# Side-chain changes in a minibinder against a bacterial transcriptional repressor

The target was a transcriptional repressor from a Bacillota bacterium.

Target sequence: MWEVDDLLARAREKLAQLGYKWTDQRRDIIAYLAEDLNQHLSAEELYAILKERGEQIGLATVYRTLELMVEAGIVHKLQFGDGRSRYEVADADHHHHHLICNRCGQVFEVPMDWLEELEQSIEKDYDFEITGHHLKIYGICSACKKAAGGEKGDEKPL

Starting binder sequence: QSLAQLREAFYEYSNPELKEILQDPEQIRKLKELVFEYLRDKGNEALYQYIFEEVKKYELSDDEIDVVYEMFDVLFEAFKEEYEALQAQ

Folding the sequences together gives this model.
């Protein structure tokens, strides 16, 4: 999924900036969290799900990865009244707007400032703090337009 | 799995500063009590908070810290097996 791939690329970059290695186990943990951004999972819940999916990950490794991701700002650690920490993807510091070519699949990043005025209106009108958003725009990139010469209904699956 | 086997595995993959943890019977007893409490309560943060604090006491690289957490996963499974055996009695 495009959103999962974007979060994985961001996570990899932030871990590298802190000097931490990008491992298959760390990727798999973040990928699962990114599958549903509305989830607030405990480390134990995440561990049980990964074991059920056949991952060979120990519980301490799950805790280690989550703490690294919190340090890197990829994941937020939330406290609920039940004495357990919950974890969710932190999307506020990474505004990726993507142009996706339907012909070649190439992805281009777009600066956040396209939505700045909309965000300010939402925050004012709803007394709401925006912590992130995603915008995906599909079309035909310059290279594919130049190569095509004419429309033939050539569409790639989504 | 005996404690001696776990000590040999830990010794092989960790620097000498960390193997003193496995040589201290009181530290092993404390870890076992925390694992049993974790299993009894179906999860709590006390066990992993203890591990985080103990790891901070040493000057370890990221790779060395990862090895420590992997070795703790081995210890956790051994103590879990013991816990389950006691519950079956």
């Amino acid at each position: 999924m495009w959103e999962v791939d974007d979060l994985l690329a961001r996570a990899r970059e932030k871990l590298a900036q802190l000097g931490y290695k990008w491992t298959d186990q760390r990727r798999d943990i973040i990928a699962y969290l990114a599958e549903d951004l509305n989830q607030h999972l405990s480390a134990e819940e995440l561990y049980a799900i990964l074991k059920e999916r056949g991952e060979q990950i120990g519980l301490a490794t799950v805790y280690r990865t989550l703490e690294l991701m919190v340090e890197a700002g990829i994941v937020h650690k939330l406290q609920f009244g039940d004495g357990r920490s919950r974890y969710e993807v932190a999307d506020a510091d990474h505004h990726h707007h993507h142009l996706i070519c339907n012909r070649c699949g190439q992805v281009f990043e777009v600066p956040m400032d396209w939505l700045e005025e909309l965000e300010q209106s939402i925050e004012k009108d709803y007394d709401f703090e925006i912590t992130g958003h995603h915008l995906k725009i599909y079309g035909i990139c310059s290279a594919c337009k130049k190569a095509a010469g004419g429309e033939k209904g050539d569409e790639k699956p989504l | 799995q005996s404690l001696a086997q776990l000590r040999e595995a830990f010794y092989e993959y960790s620097n000498p500063e960390l193997k003193e943890i496995l040589q201290d019977p009181e530290q092993i007893r404390k870890l076992k009590e925390l694992v049993f409490e974790y299993l009894r309560d179906k999860g709590n943060e006390a066990l992993y908070q203890y591990i985080f604090e103990e790891v901070k006491k040493y000057e370890l690289s990221d790779d060395e810290i990862d090895v420590v957490y992997e070795m703790f996963d081995v210890l956790f499974e051994a103590f879990k097996e013991e816990y389950e055996a006691l519950q079956a009695q």

All structures and binding effects described here were predicted by computation, and none was measured.

## 1. Candidate D73V

Benchmarked against the starting design, which served as the first template, the D73V candidate ranked lower for predicted binding. D73, in binder helix 5, had rested against target G58 and A60 and hydrogen-bonded to T61 and the backbone of L59 and A60. Valine kept only the A60 contact, and the binder shifted on the target. A carboxylate probably suited this site because it could accept hydrogen bonds from the exposed amides at the start of a target helix.

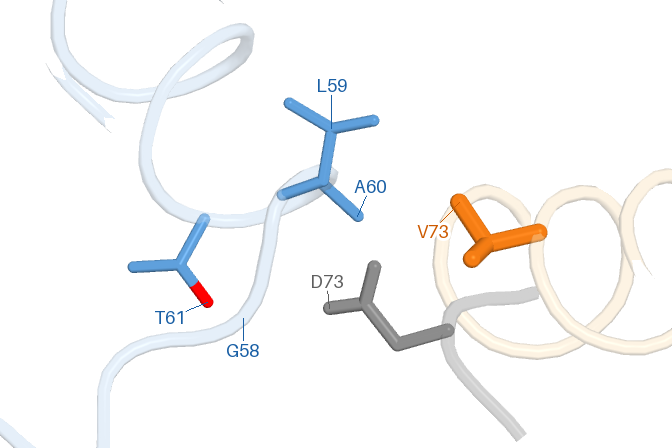
D73V beside target G58, L59, A60 and T61, with the old side chain in gray, the new one in orange and target residues in blue. In every panel, a dashed line is a polar contact in that particular model; only those that persist from model to model count as bonds in the text.

## 2. Candidate F72D

For F72D, the computed call was binding greatly weakened relative to the template. F72, in helix 5, had lain against target A60, and with aspartate the binder could not be placed reliably. Putting a charge where a nonpolar ring had been may have disturbed the interface, the binder's own packing, or both.

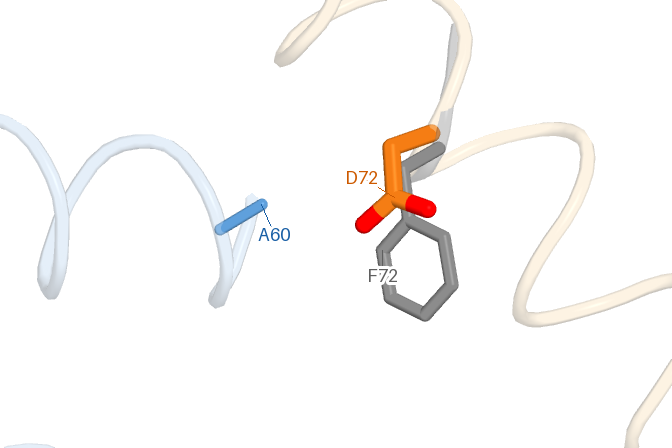
F72D beside target A60.

## 3. Candidate I65D

I65D was evaluated, and the predicted verdict was a gain. Isoleucine, in helix 5, had only leaned on target R64, whereas aspartate kept that contact and added a salt bridge. Nearby, binder D62 gained packing and a backbone hydrogen bond with target K21, and binder D66 formed a salt bridge to the same lysine. An additional acid appeared to complement this basic patch, and I65D entered the template.

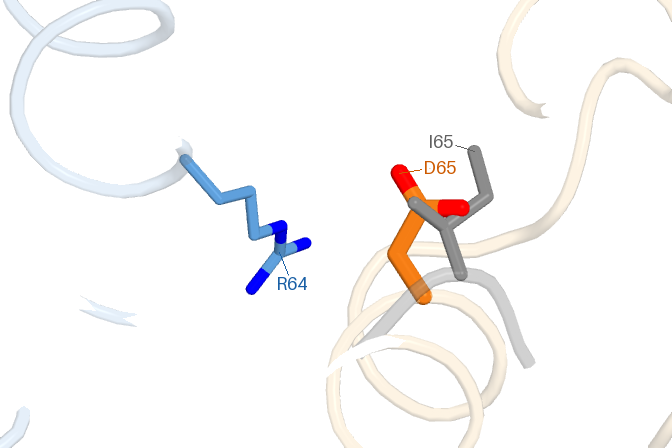
I65D beside target R64.

## 4. Candidate E45K, D65S, E70Q

With E45K, D65S and E70Q, the modelled complex seemed more loosely bound than the template. E45, in helix 4, had touched target Y63, R84 and S85 and hydrogen-bonded to Y63 and S85, while lysine only grazed the region around S85. Serine gave up the salt bridge to target R64, and position 70 lost a marginal contact with target T61. Removing three acids near a basic surface was plausibly unfavorable, although their separate costs were not resolved.

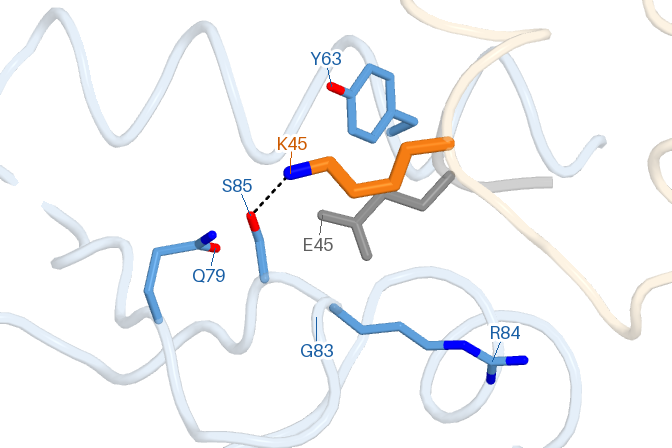
E45K beside target Y63, Q79, G83, R84 and S85.

## 5. Candidate Y48D, F52Y, D73E

Compared with the template, the candidate carrying Y48D, F52Y and D73E ranked far lower for predicted binding. In helix 4, Y48 had covered target L59, A60 and Y63, and F52 had met target E67. Binder D73 had hydrogen-bonded to the target backbone from L59 to T61. No dependable arrangement emerged for the new complex. A charge on a nonpolar patch or an overlong acid at 73 could have been responsible, but no change was isolated.

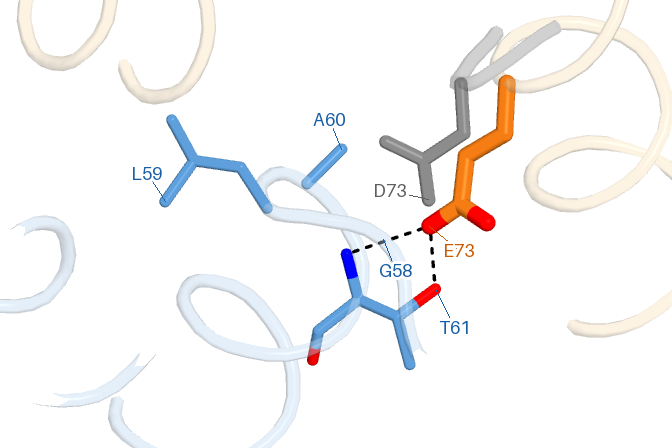
D73E beside target G58, L59, A60 and T61.

## 6. Candidate F52M

For F52M, predicted binding was essentially unchanged relative to the template. Methionine preserved the contact with target E67 and also reached target Y63, suggesting that a flexible nonpolar chain could stand in for the ring. The extra contact brought no evident advantage, and F52 was retained.

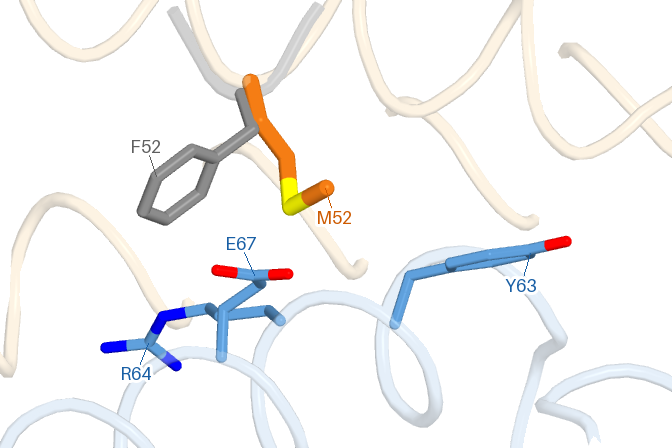
F52M beside target Y63, R64 and E67.

## 7. Candidate E45Q

The computed verdict on E45Q was a loss. Glutamine lacked the hydrogen bonds that glutamate had made to target Y63 and S85, and merely brushed G83, R84 and S85. Because the two side chains are nearly the same size, the result pointed to the charged carboxylate as the useful feature at binder position 45.

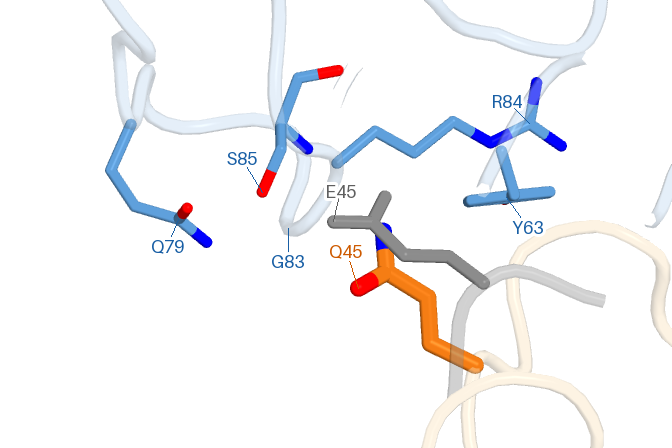
E45Q beside target Y63, Q79, G83, R84 and S85.

## 8. Candidate F72N

With F72N, the modelled complex seemed far more loosely bound than the template. Once the ring that had met target A60 was gone, the binder again had no trustworthy placement. Asparagine is neutral, so charge alone could not account for both results at this position. Loss of nonpolar bulk was the likelier common cause.

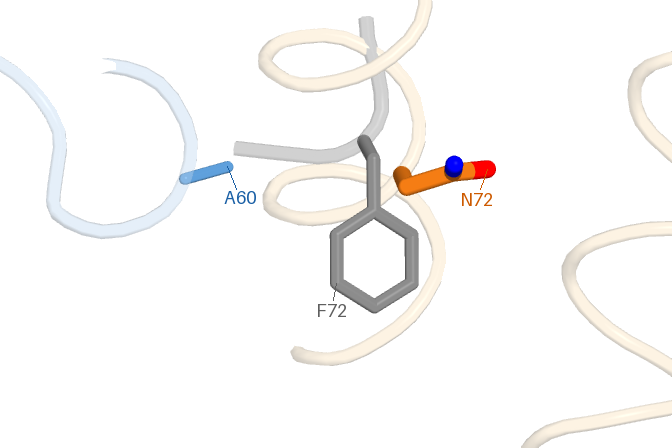
F72N beside target A60.

## 9. Candidate Q1M

Set against the template, the Q1M candidate ranked higher for predicted binding. Neither glutamine nor methionine, in the loop at the binder's amino terminus, made a persistent contact with the target, so the contacts did not explain the result. Q1M was carried forward alongside I65D.

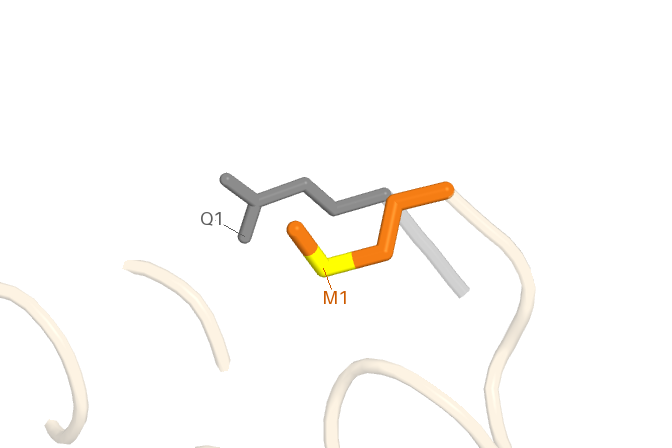
Q1M, with no target residue near enough to be drawn.

## 10. Candidate P16L, Q49Y, E64I

For P16L, Q49Y and E64I together, the prediction was sharply weakened binding relative to the template. Binder P16 in helix 2 and E64 in helix 5 had made no lasting target contact, and Q49 in helix 4 had only skimmed target K77. The new complex could not be modelled with confidence. The former contacts did not explain so large a loss, though an effect on the binder's own fold was possible.

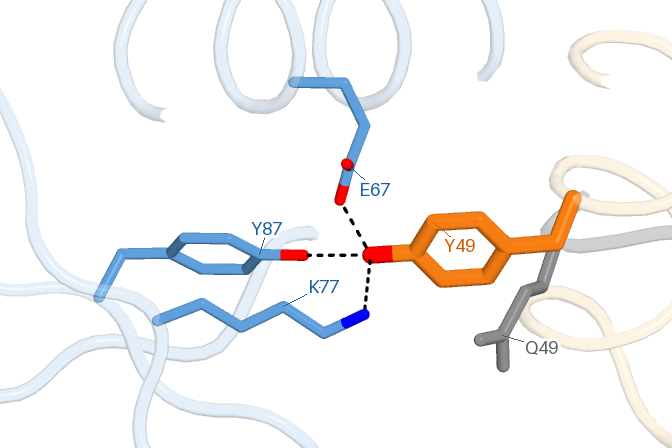
Q49Y beside target E67, K77 and Y87.

## 11. Candidate Q49Y

Q49Y was assessed alone, and the predicted verdict was a loss. In place of glutamine's faint contact with target K77, tyrosine lay against target E67 and hydrogen-bonded to E67 and Y87, while binder N44 lost its packing against target E44. The new bonds may not have repaid the cost of accommodating the ring. The loss was milder than in candidate 10, suggesting that P16L, E64I or both had contributed there.

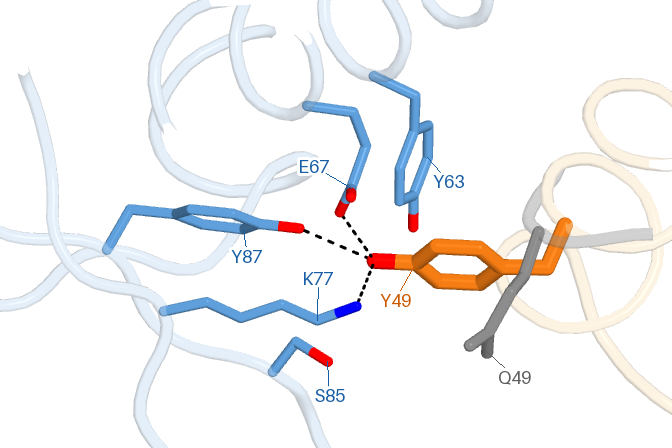
Q49Y beside target Y63, E67, K77, S85 and Y87.

## 12. Candidate N44H, E45L, D65M

With N44H, E45L and D65M, the predicted complex seemed much more loosely bound than the template. N44, in helix 4, had hydrogen-bonded to target E44 and touched L59, but histidine held no steady contact. Leucine lost the hydrogen bonds to target Y63 and S85, and methionine stayed against target R64 without a salt bridge. Polar interactions thus disappeared at three positions at once, and the loss could not be assigned to any one of them.

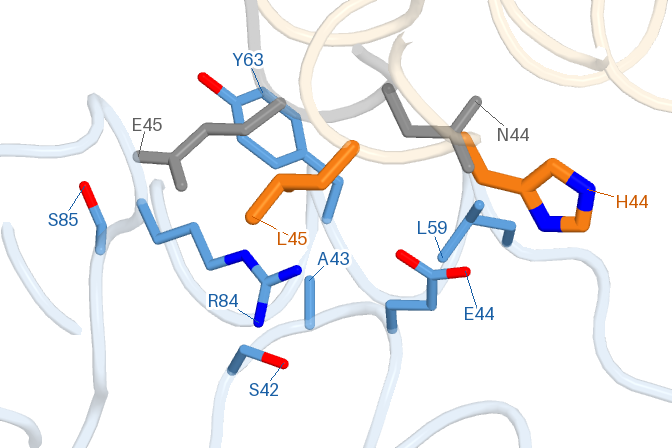
E45L and N44H beside target residues including E44, L59, Y63, R84 and S85.

## 13. Candidate Y48V

Benchmarked against the template, the Y48V candidate ranked lower for computed binding. Tyrosine had spanned target L59, A60 and Y63, whereas valine reached only Y63. Binder N44 also lost its hold on target E44, and binder E45 its packing against Y63, although binder Y38 gained a contact with target L59. Valine was probably too short to cover this nonpolar patch.

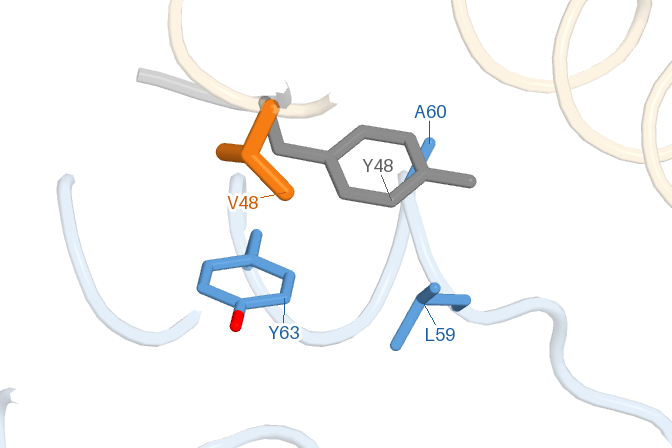
Y48V beside target L59, A60 and Y63.

## 14. Candidate N44Q

For N44Q, the computed binding call was about the same as for the template. Glutamine kept the hydrogen bond to target E44 and the contact with L59, though it no longer packed against E44. An amide of either length appeared to serve, and the template kept N44.

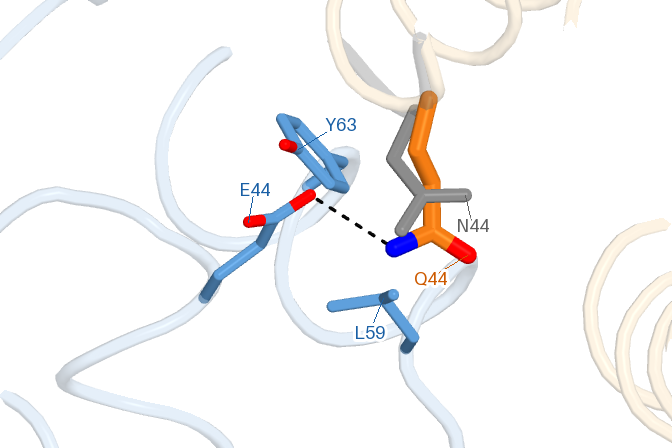
N44Q beside target E44, L59 and Y63.

## 15. Candidate E45D, Y48F, Y69F

E45D, Y48F and Y69F were evaluated together, and the predicted verdict was a gain. Aspartate kept the hydrogen bond to the backbone of target S85, lost the one to its side chain, and added one to target Y63. F48 still covered target L59, A60 and Y63, and F69, in helix 5, still met target A60 and R64, so neither tyrosine hydroxyl seemed necessary. Elsewhere, binder N44, F72 and F76 picked up contacts with target Y63, A60 and L59, respectively.

The slightly smaller side chains may have let the helices settle more closely while preserving charge and aromatic character. No single change could be credited, and all three entered the template.

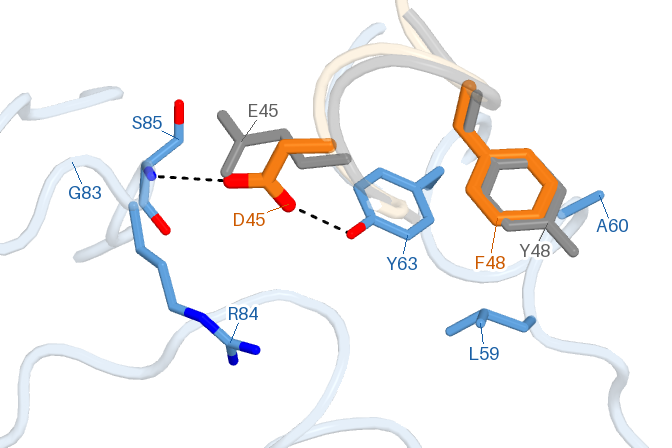
E45D and Y48F beside target L59, A60, Y63, G83, R84 and S85.

## 16. Candidate D24N

With D24N, the modelled complex seemed about as tightly bound as the template. Neither residue at this binder loop position engaged the target consistently. A salt bridge between binder D66 and target R26 disappeared without evident cost, and the change was not adopted.

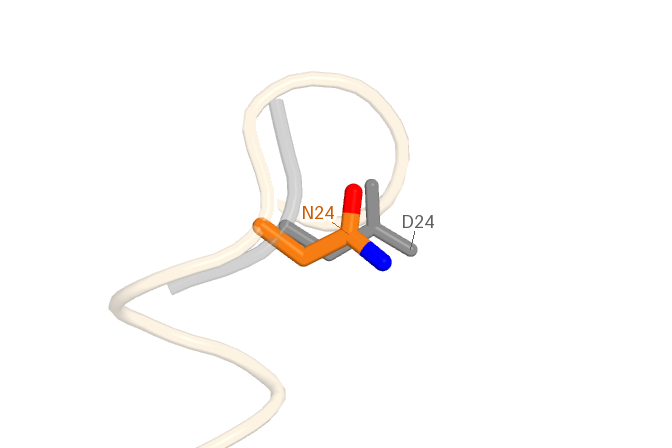
D24N, with no target residue near enough to be drawn.

## The final design and the preferences of the target

The best design was candidate 15, which carried Q1M, E45D, Y48F, I65D and Y69F. It ranked far above the starting design for predicted binding, and its interface was modelled with confidence.

Final binder sequence: MSLAQLREAFYEYSNPELKEILQDPEQIRKLKELVFEYLRDKGNDALFQYIFEEVKKYELSDDEDDVVFEMFDVLFEAFKEEYEALQAQ

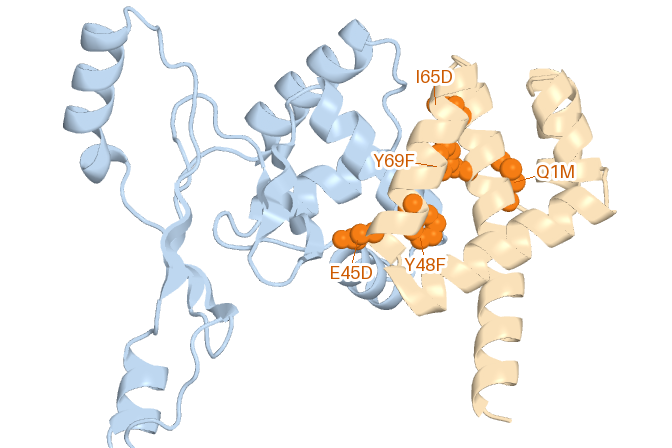
The whole final complex, with the target in pale blue, the binder in pale orange and side chains that differ from the start as orange spheres.

The predictions favored an interface carried by binder helices 4 and 5, with aromatic residues at its center and acids around them. Binder F48, F69, F72 and F76 covered the target surface formed by L59, A60, Y63 and R64. Large, mostly nonpolar rings appeared preferable at 48 and 72, while position 52 accepted phenylalanine or methionine.

The favored acids occupied three sites. Binder D62, D63, D65 and D66 faced the basic target residues K21, R26 and R64. Binder D73 met the target backbone from L59 to T61, and a carboxylate at binder position 45 engaged target Y63 and S85. Next to it, an amide at binder position 44 suited target E44.

The predictions argued most strongly against small polar residues at binder position 72. They also disfavored a small side chain at 48, tyrosine at 49, and removal of the acid at 45, 65 or 73. Additional contacts alone did not ensure a gain, and the favored interface changes either matched a target charge or trimmed side chains while keeping their chemical character.